# An antibody Fv against eIF3 subunit M

We began with an antibody Fv that had no settled place on its target, eukaryotic translation initiation factor 3 subunit M (eif3m) from Schizosaccharomyces pombe. Every structure and outcome here was computed, and none was measured in an experiment.

The target sequence, possibly just one domain of the protein, was: DDEQSFAFLLEAVKMDNSTADEAVRELVQRAVNSPKYFFFDDIVTLPPVQQLEQSTLQLLGILSGGMTDDYVSWVAENHAHCQHQKFDEDAIARKMKLLTIASLATQAPNNTLSYGDVAKSLKIDENEVELWIIDVIRAGLVEGRMSQLTKTLSIHRSSY

The starting design was: VH: EVTLKESGPALVKPTQTLTLTCTFSGFSLSTRGVGVGWIRQPPGKALEWLANIYWNDDKYYNPSLKNRLTISKDTSKNQVVLTMTNMDPVDTATYYCARIYYGTYFDYWGQGTMVTVSS VL: DIQMTQSPSSLSASVGDRVTITCLASQSISSYLAWYQQKPGKAPKLLIYAASSLQSGVPSRFSGSGSGTDYTLTISSLQPEDFATYYCQQSYSTPRTFGGGTKVEIK

Structure prediction before any mutation:
């Protein structure tokens, strides 16, 4: 089970600061590529992870607190690095859109996030916004109700 | 109209630190995706990339020079500063700053400033 | 570092000639390549980005082609203002690297 093996790897690296370089790199690769892993503060703070290349640390920082635009400029400087580390650029781009919505939801005034603000932040057409909101809800990052009438997401809970 | 202009000393002695300032107008480093890079060209020779800095303060340096270079920005003044330590006569070159958008290519360049390193 | 090897290093041509400049990368750069024109005493000017896309304001006589490791800049009918030095530059891997340049001179 891929989820179980990832959890074991994460716990092993957490428990042993001298974990082998290959295991640390595998943990990072699986985390950034996974469509189901979103909480990068848990990884970026690990001492053996802090020994990795500056490019990898920059990516982890973007995943832990950045926006889609931060990733777009980072990947443009790091195509070869992604190839060498086997980072899936498209999978990460998708993850960044979900994380961006989750970040906007956490900061939304009056627990209301407009579709217009989402579209601007993700640089997508407003008619695409509901599909991304469905995905961010399915990911468990946000709980809320969409309104077609007001073109808003009313936020009940944000885990991010 | 996008413009960039380099400023700094024309003459530097060996071992001294060079500080160059790029002052630009027509764009802002508060705009997402925007960056400024530094490139140099020794007389009669090819261009060599030095460093990039982006709106979000991400920085990239040429690895062969990374221990000598520091890049920083002052968004409110529309300035980017490059510092290069331990200058040597081989560092004699024209130094350019240029705009880069989302890490792709340098679309607007300053006129360049010639820096000569000599005793 | 990815080496960019340009050829020829210089060439002489007449107005109206078709000029071809090549750039060879030491490994595949997946079309992350730009071409710049530089006249004496002036800053470089972006001509082509993403290997084949023409920058706004650049005459259509300039075109770029290629993939993988092999890239070409073509000037279909050389004009007097095209006598300059041309550089390729890859943006696939850090450090960004430039070719050695190709000087195009009047015959």
């Amino acid at each position: 089970d891929d989820e179980q093996s990832f959890a074991f790897l994460l716990e092993a690296v957490k428990m042993d600061n001298s974990t082998a370089d290959e295991a640390v790199r595998e943990l990072v690769q699986r985390a950034v590529n996974s469509p189901k892993y979103f909480f990068f503060d848990d990884i970026v703070t690990l001492p053996p992870v802090q020994q990795l290349e500056q490019s990898t640390l920059q990516l982890l920082g973007i995943l832990s607190g950045g926006m889609t635009d931060d990733y777009v400029s980072w990947v443009a400087e790091n195509h070869a690095h992604c190839q060498h580390q086997k980072f899936d650029e498209d999978a990460i781009a998708r993850k960044m859109k979900l994380l961006t919505i989750a970040s906007l939801a956490t900061q939304a005034p009056n627990n209301t996030l407009s579709y217009g603000d989402v579209a601007k932040s993700l640089k997508i057409d407003e008619n695409e916004v509901e599909l991304w909101i469905i995905d961010v809800i399915r990911a468990g990052l946000v709980e809320g109700r969409m309104s077609q009438l007001t073109k808003t997401l009313s936020i009940h809970r944000s885990s991010y | 109209e996008v413009t960039l202009k380099e400023s700094g000393p024309a003459l530097v002695k060996p071992t001294q630190t060079l500080t160059l300032t790029c002052t630009f107008s027509g764009f802002s480093l508060s705009t997402r995706g925007v960056g400024v890079g530094w490139i140099r060209q020794p007389p009669g020779k090819a261009l060599e990339w030095l460093a990039n800095i982006y709106w979000n303060d991400d920085k990239y340096y040429n690895p062969s020079l990374k221990n000598r270079l520091t890049i920083s920005k002052d968004t409110s003044k529309n300035q980017v500063v490059l510092t290069m330590t331990n200058m040597d006569p081989v560092d004699t070159a024209t130094y350019y700053c240029a705009r880069i958008y989302y890490g792709t290519y340098f679309d607007y360049w300053g006129q360049g400033t010639m820096v000569t390193v000599s005793s | 570092d990815i080496q960019m090897t340009q050829s020829p290093s210089s060439l002489s041509a007449s107005v109206g000639d078709r000029v071809t400049i090549t750039c060879l990368a030491s490994q595949s750069i997946s079309s992350y390549l730009a071409w710049y024109q530089q006249k004496p005493g002036k800053a470089p000017k972006l001509l082509i980005y993403a290997a084949s896309s023409l920058q706004s304001g650049v005459p259509s006589r300039f075109s770029g082609s290629g993939s993988g490791t092999d890239y070409t800049l073509t000037i279909s009918s050389l004009q007097p203002e095209d006598f300059a030095t041309y550089y390729c530059q890859q943006s696939y891997s850090t450090p960004r690297t430039f070719g050695g340049g190709t000087k195009v001179e009047i015959k």

Residues are numbered sequentially along each chain, rather than by an antibody scheme. A script chose the substitutions and applied them to the best design so far, the current lead.

1. First came heavy-chain N56S+T104S, and the predicted effect was inconsequential: it fared as poorly as the start. These substitutions shortened an amide to a hydroxyl side chain in CDR-H2 and removed a methyl group in CDR-H3. The Fv could not be placed reliably before or after, so there were no contacts to compare. The starting design remained the current lead.

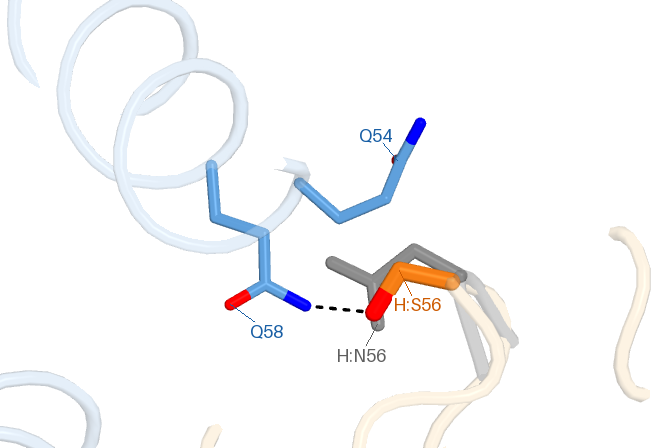
Heavy-chain N56S near target Gln54 and Gln58, with the old binder laid onto the new pose, the old side chain gray, the new one orange and target residues blue. Each close-up shows one of several predicted models, with close polar atoms joined by dashes; the discussion ignores those that don't recur across predictions.

2. With heavy-chain W55H + light-chain Y32Q, the current lead was predicted to be far outperformed. The Fv now settled against a largely helical patch. Heavy-chain His55, in CDR-H2, hydrogen-bonded to target Asp70, a natural partner for an imidazole, while light-chain Gln32, in CDR-L1, only grazed target His79. Both substitutions replaced a large aromatic with something smaller and more polar, but neither could be credited alone. Both were carried forward.

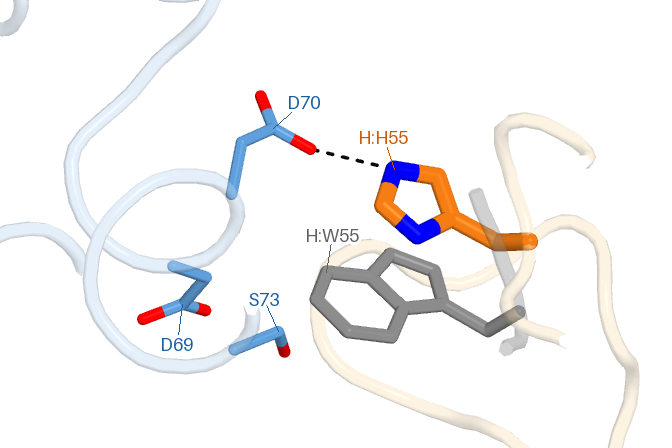
Heavy-chain W55H with target Asp69, Asp70 and Ser73.

3. The design containing heavy-chain G33H+N52Y + light-chain Y92N was modelled to bind far more loosely, and it lost any dependable placement. In the current lead, the backbone of heavy-chain Gly33 had hydrogen-bonded to target Ser73, and heavy-chain Asn52 to target Glu77. Light-chain Tyr92 had rested on target His79 and hydrogen-bonded to Gln83. Crowding at the first two sites or the loss of the ring at the third could have been responsible. None was kept.

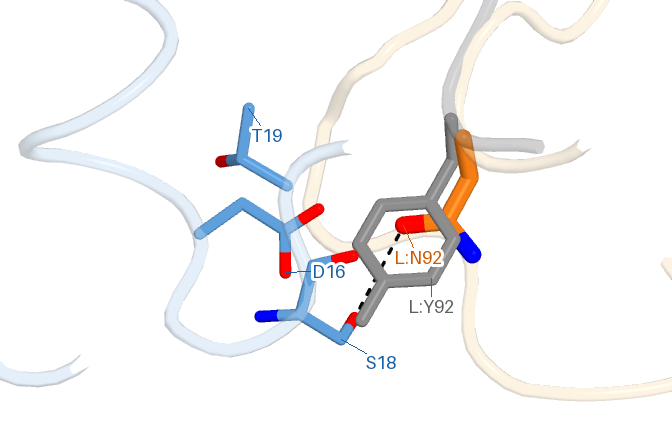
Light-chain Y92N near target Asp16, Ser18 and Thr19, with the old binder laid onto the new pose.

4. When the binder took on heavy-chain H55W+T104D + light-chain Q32Y, its predicted engagement was severely impaired. With no reliable pose, the contacts of heavy-chain His55 and light-chain Gln32 were gone, as was the packing of heavy-chain Thr104 against target Ala76. This was simply the starting sequence with aspartate at heavy-chain 104, and a carboxylate may have been a poor fit for an already acidic patch. The current lead stood.

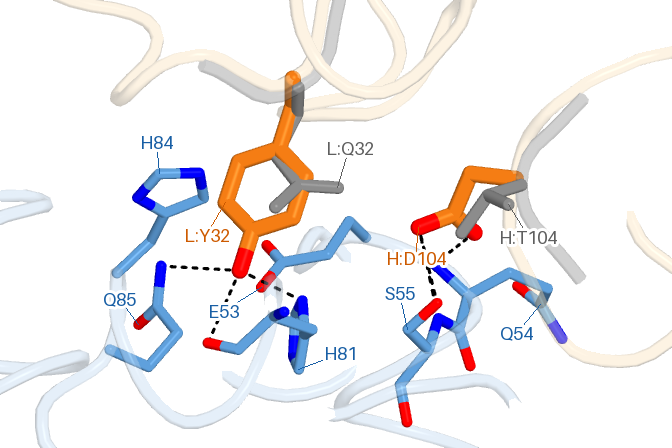
Heavy-chain T104D + light-chain Q32Y near target Glu53, Gln54, His81 and His84, with the old binder laid onto the new pose.

5. For heavy-chain H55W+T104S + light-chain S31R+Q32Y, binding was expected to be slightly stronger than the current lead's. Heavy-chain Ser104 still lay against target Ala76, and now hydrogen-bonded to its backbone and to His79. Heavy-chain Trp55 gave up histidine's bond to target Asp70, but covered Asp69 and Asp70 and hydrogen-bonded to Ser73. Light-chain Tyr32 leaned on target His79, hydrogen-bonding to it and to Glu89, while light-chain Arg31, like the serine before it, found no lasting partner. Elsewhere, heavy-chain Arg32 gained a salt bridge to target Asp69, and light-chain Tyr92 a backbone hydrogen bond with target Ala80. In exchange, heavy-chain Gly33 let go of target Ser73, and heavy-chain Asp58 and Tyr60 left target Gln58, which may explain why the gain was small. This became the current lead, differing from the start only by heavy-chain T104S and light-chain S31R.

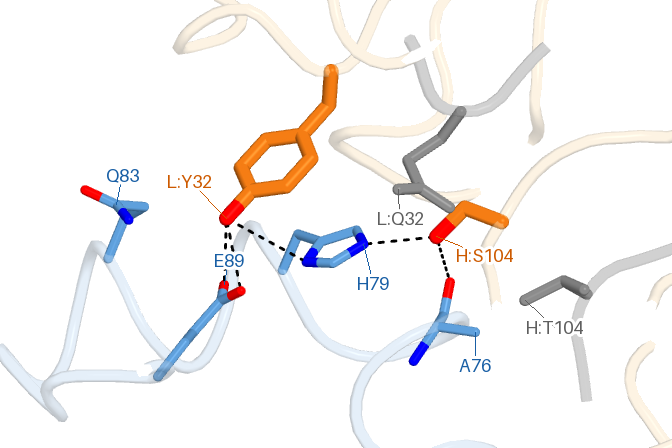
Heavy-chain T104S + light-chain Q32Y with target Ala76, His79, Gln83 and Glu89.

6. Next came heavy-chain S104N + light-chain R31S, and the computed verdict was probably detrimental. Heavy-chain Asn104 still sat against target Ala76, but lacked serine's hydrogen bonds to that backbone and to His79. Light-chain position 31 had no lasting contact either way, so the likelier cause was an amide too long to take the hydroxyl's place. The current lead was retained.

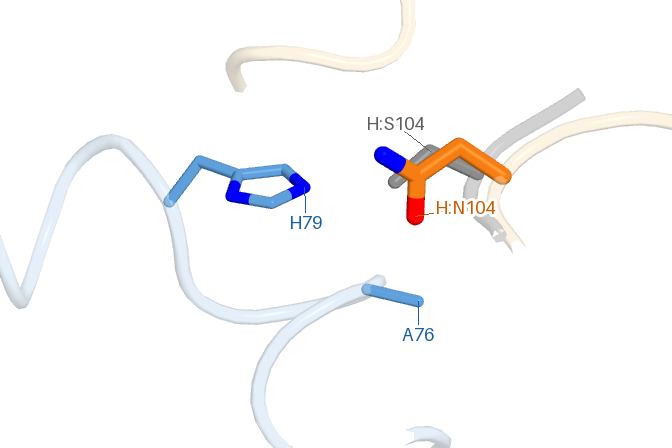
Heavy-chain S104N with target Ala76 and His79.

7. Against heavy-chain D58N + light-chain R31S, the current lead was predicted to remain by far the better binder, and it stayed. The new design had no trustworthy pose. Yet neither heavy-chain Asp58 nor light-chain Arg31 had held on to the target in the current lead, so the contacts did not explain why removing these charges cost so much.

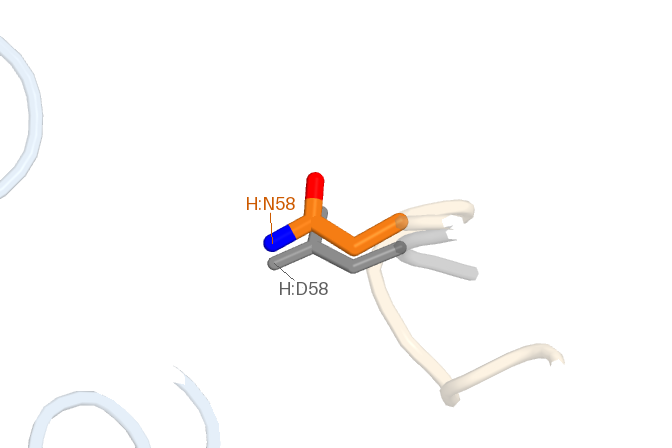
Heavy-chain D58N, with no target residue close enough to draw.

8. The design containing light-chain R31S+S93N was modelled to bind about as tightly as the current lead. In CDR-L3, Ser93 had only brushed target Ala80, and the longer asparagine packed against it to no evident benefit. Light-chain position 31 again had no steady partner, and the result suggested that its arginine was dispensable here. Neither substitution was adopted.

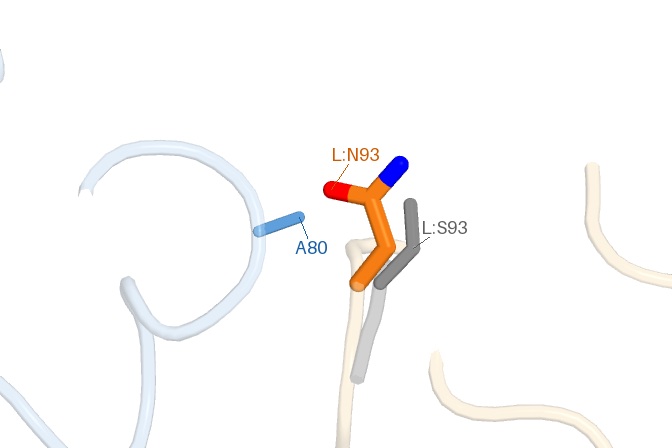
Light-chain S93N with target Ala80.

9. When the binder took on heavy-chain Y101G + light-chain R31S, its predicted engagement was enhanced. In CDR-H3, Tyr101 had merely skimmed target Lys123, and neither new residue made a lasting contact. Some interactions even disappeared: heavy-chain Arg32 came off target Met67, heavy-chain Trp55 came off target Asp69, and heavy-chain Ser104 lost its bond to the backbone of target Ala76. The contacts therefore did not account for the gain, though shedding a bulky ring may have let the loop sit more comfortably. Both substitutions went forward.

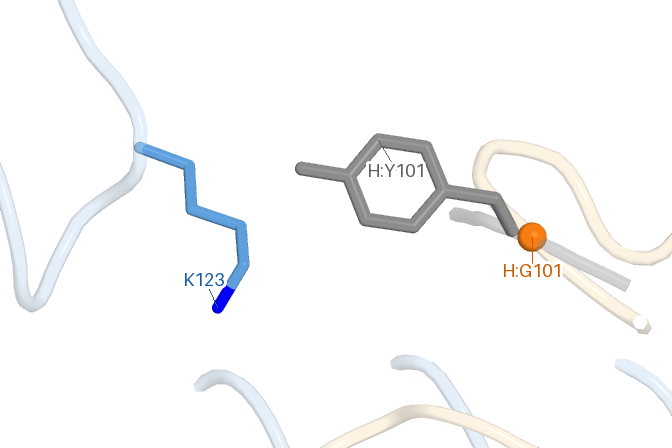
Heavy-chain Y101G with target Lys123.

10. For heavy-chain G101P, binding was expected to be stronger than the current lead's. Proline engaged the target no more than glycine had, but heavy-chain Trp55 regained its packing against target Asp69. The benefit was presumably indirect: glycine leaves a backbone very flexible, and restricting it may have steadied CDR-H3. This design became the current lead.

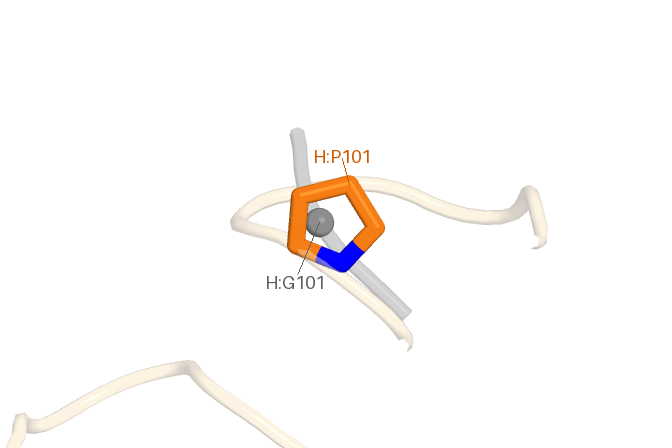
Heavy-chain G101P, with no target residue close enough to draw.

11. Then came heavy-chain P101D, and the computed change was inconsequential. Aspartate, like proline, had no regular partner on the target. Proline's ring was thus apparently not essential, and the position may simply have suited a residue smaller than tyrosine and less flexible than glycine. The current lead kept its proline.

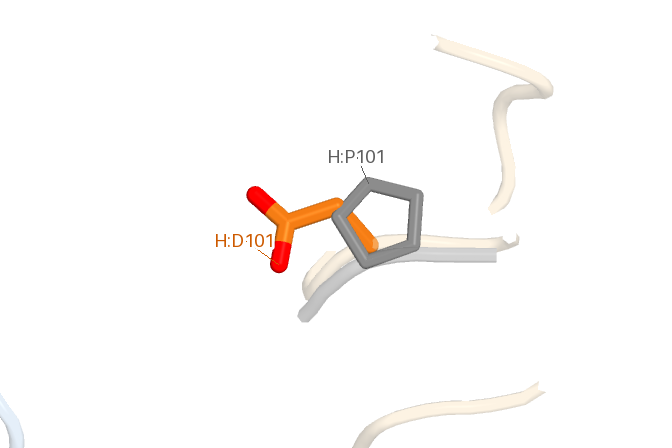
Heavy-chain P101D, with no target residue close enough to draw.

12. Set beside heavy-chain T31Y+P101Y, the current lead was predicted to be much the better binder. Neither Thr31, in CDR-H1, nor Pro101, in CDR-H3, had been in steady contact with the target, yet with both as tyrosines the Fv lost its defined position. The added bulk may have disturbed the loops, but the contacts offered no explanation. Both were dropped.

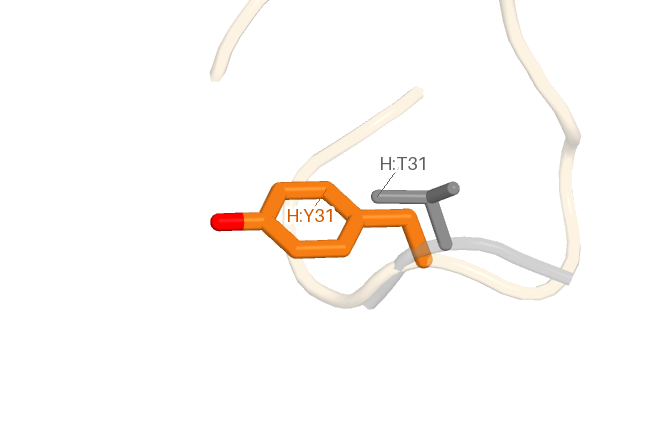
Heavy-chain T31Y, with the old binder laid onto the new pose and no target residue close enough to draw.

13. The design containing heavy-chain Y60K+S104W + light-chain R96W was modelled to bind much more loosely, with no convincing placement. Heavy-chain Tyr60 had lain against target Glu77, and heavy-chain Ser104 had hydrogen-bonded to target His79. Light-chain Arg96 had formed a salt bridge with target Glu77 and a hydrogen bond to the backbone of Ala76. The tryptophans plausibly crowded this polar region while removing a charge pair, though the blame could not be divided. The current lead was unchanged.

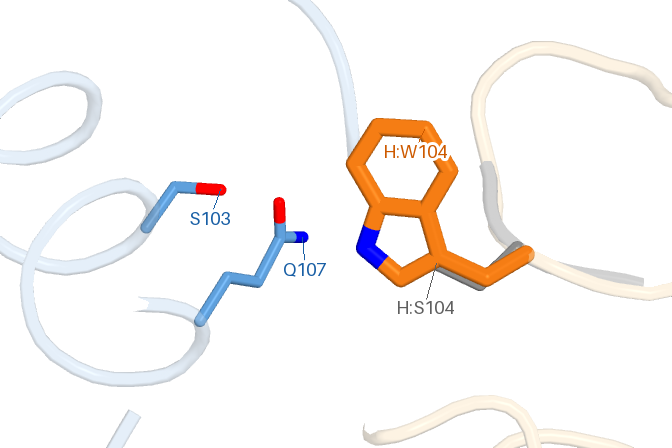
Heavy-chain S104W near target Ser103 and Gln107, with the old binder laid onto the new pose.

14. When the binder took on heavy-chain P101Y + light-chain Y92W, its predicted engagement was greatly impaired, and its pose became uncertain. Light-chain Tyr92 had nestled against target His79, Ala80 and Gln83, bonding backbone to backbone with Ala80, and a larger indole may not have fitted there. Heavy-chain Pro101 had no steady contact to lose, but its return to tyrosine may also have contributed. Neither was kept.

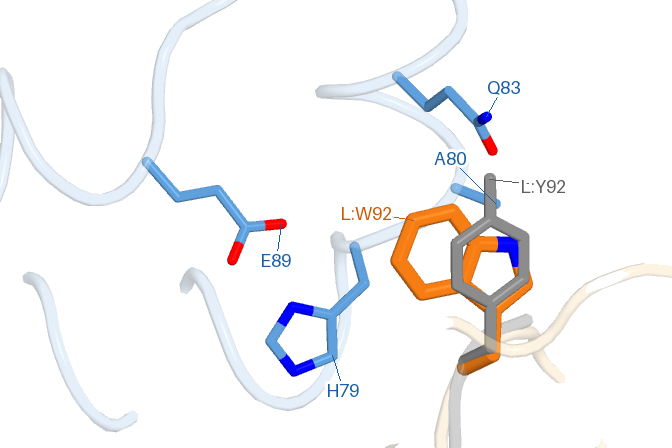
Light-chain Y92W with target His79, Ala80, Gln83 and Glu89.

15. For heavy-chain P101Y + light-chain A50Y, binding was expected to be weaker than the current lead's. Heavy-chain Tyr101 again just reached target Lys123, while light-chain position 50, in CDR-L2, made no lasting contact as either residue. The rings added bulk and almost no interface. That fitted the earlier hints against tyrosine at heavy-chain 101, without isolating it, and the current lead held.

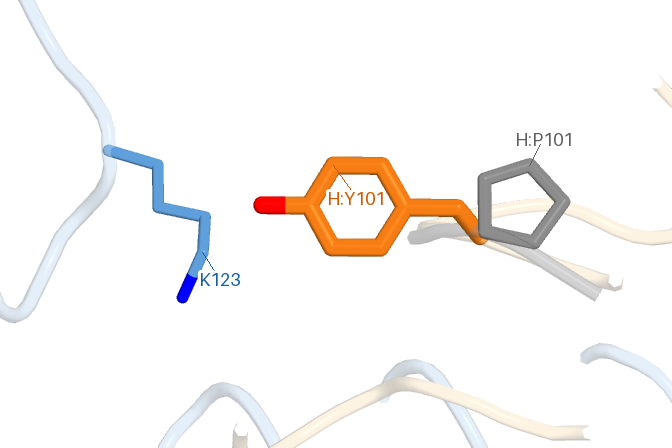
Heavy-chain P101Y with target Lys123.

The best overall was design 10, which differed from the start only by heavy-chain Y101P+T104S. It was predicted to bind far better than the start, with moderate confidence in the modelled interface.

Its sequence was: VH: EVTLKESGPALVKPTQTLTLTCTFSGFSLSTRGVGVGWIRQPPGKALEWLANIYWNDDKYYNPSLKNRLTISKDTSKNQVVLTMTNMDPVDTATYYCARIPYGSYFDYWGQGTMVTVSS VL: DIQMTQSPSSLSASVGDRVTITCLASQSISSYLAWYQQKPGKAPKLLIYAASSLQSGVPSRFSGSGSGTDYTLTISSLQPEDFATYYCQQSYSTPRTFGGGTKVEIK

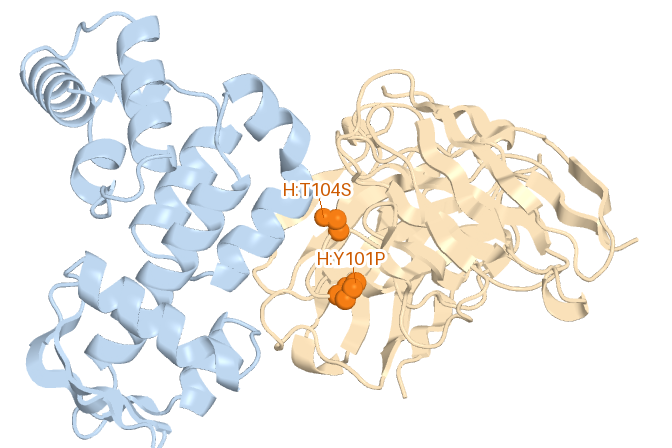
The whole final complex, with the target pale blue, the binder pale orange and the side chains of heavy-chain Y101P+T104S as orange spheres.

So what did this target want? Along its acidic helical stretch, the predictions favored arginines and aromatics able to hydrogen-bond. Heavy-chain Arg32 paired with target Asp69 and Asp70, and heavy-chain Trp55 covered both while bonding to Ser73. Heavy-chain Tyr102 bonded to target Asp69 and lay against Val72 and Lys123. Target Glu77 was surrounded by heavy-chain Asn52, Tyr54 and Tyr60, with light-chain Arg96 supplying the opposite charge.

Around target His79, they favored tyrosines at light-chain 32 and 92 and a small hydroxyl, serine, at heavy-chain 104. At heavy-chain 101, which needed no contact of its own, they preferred proline or aspartate to glycine, and apparently glycine to tyrosine.

They argued against aspartate, tryptophan and probably asparagine at heavy-chain 104, against replacing light-chain Tyr92 or the partners of target Glu77, and against adding rings at the margins. Even heavy-chain Asp58, with no steady contact, seemed best left alone. These cautions all came from combined substitutions, so each applies more firmly to the combination than to any single residue.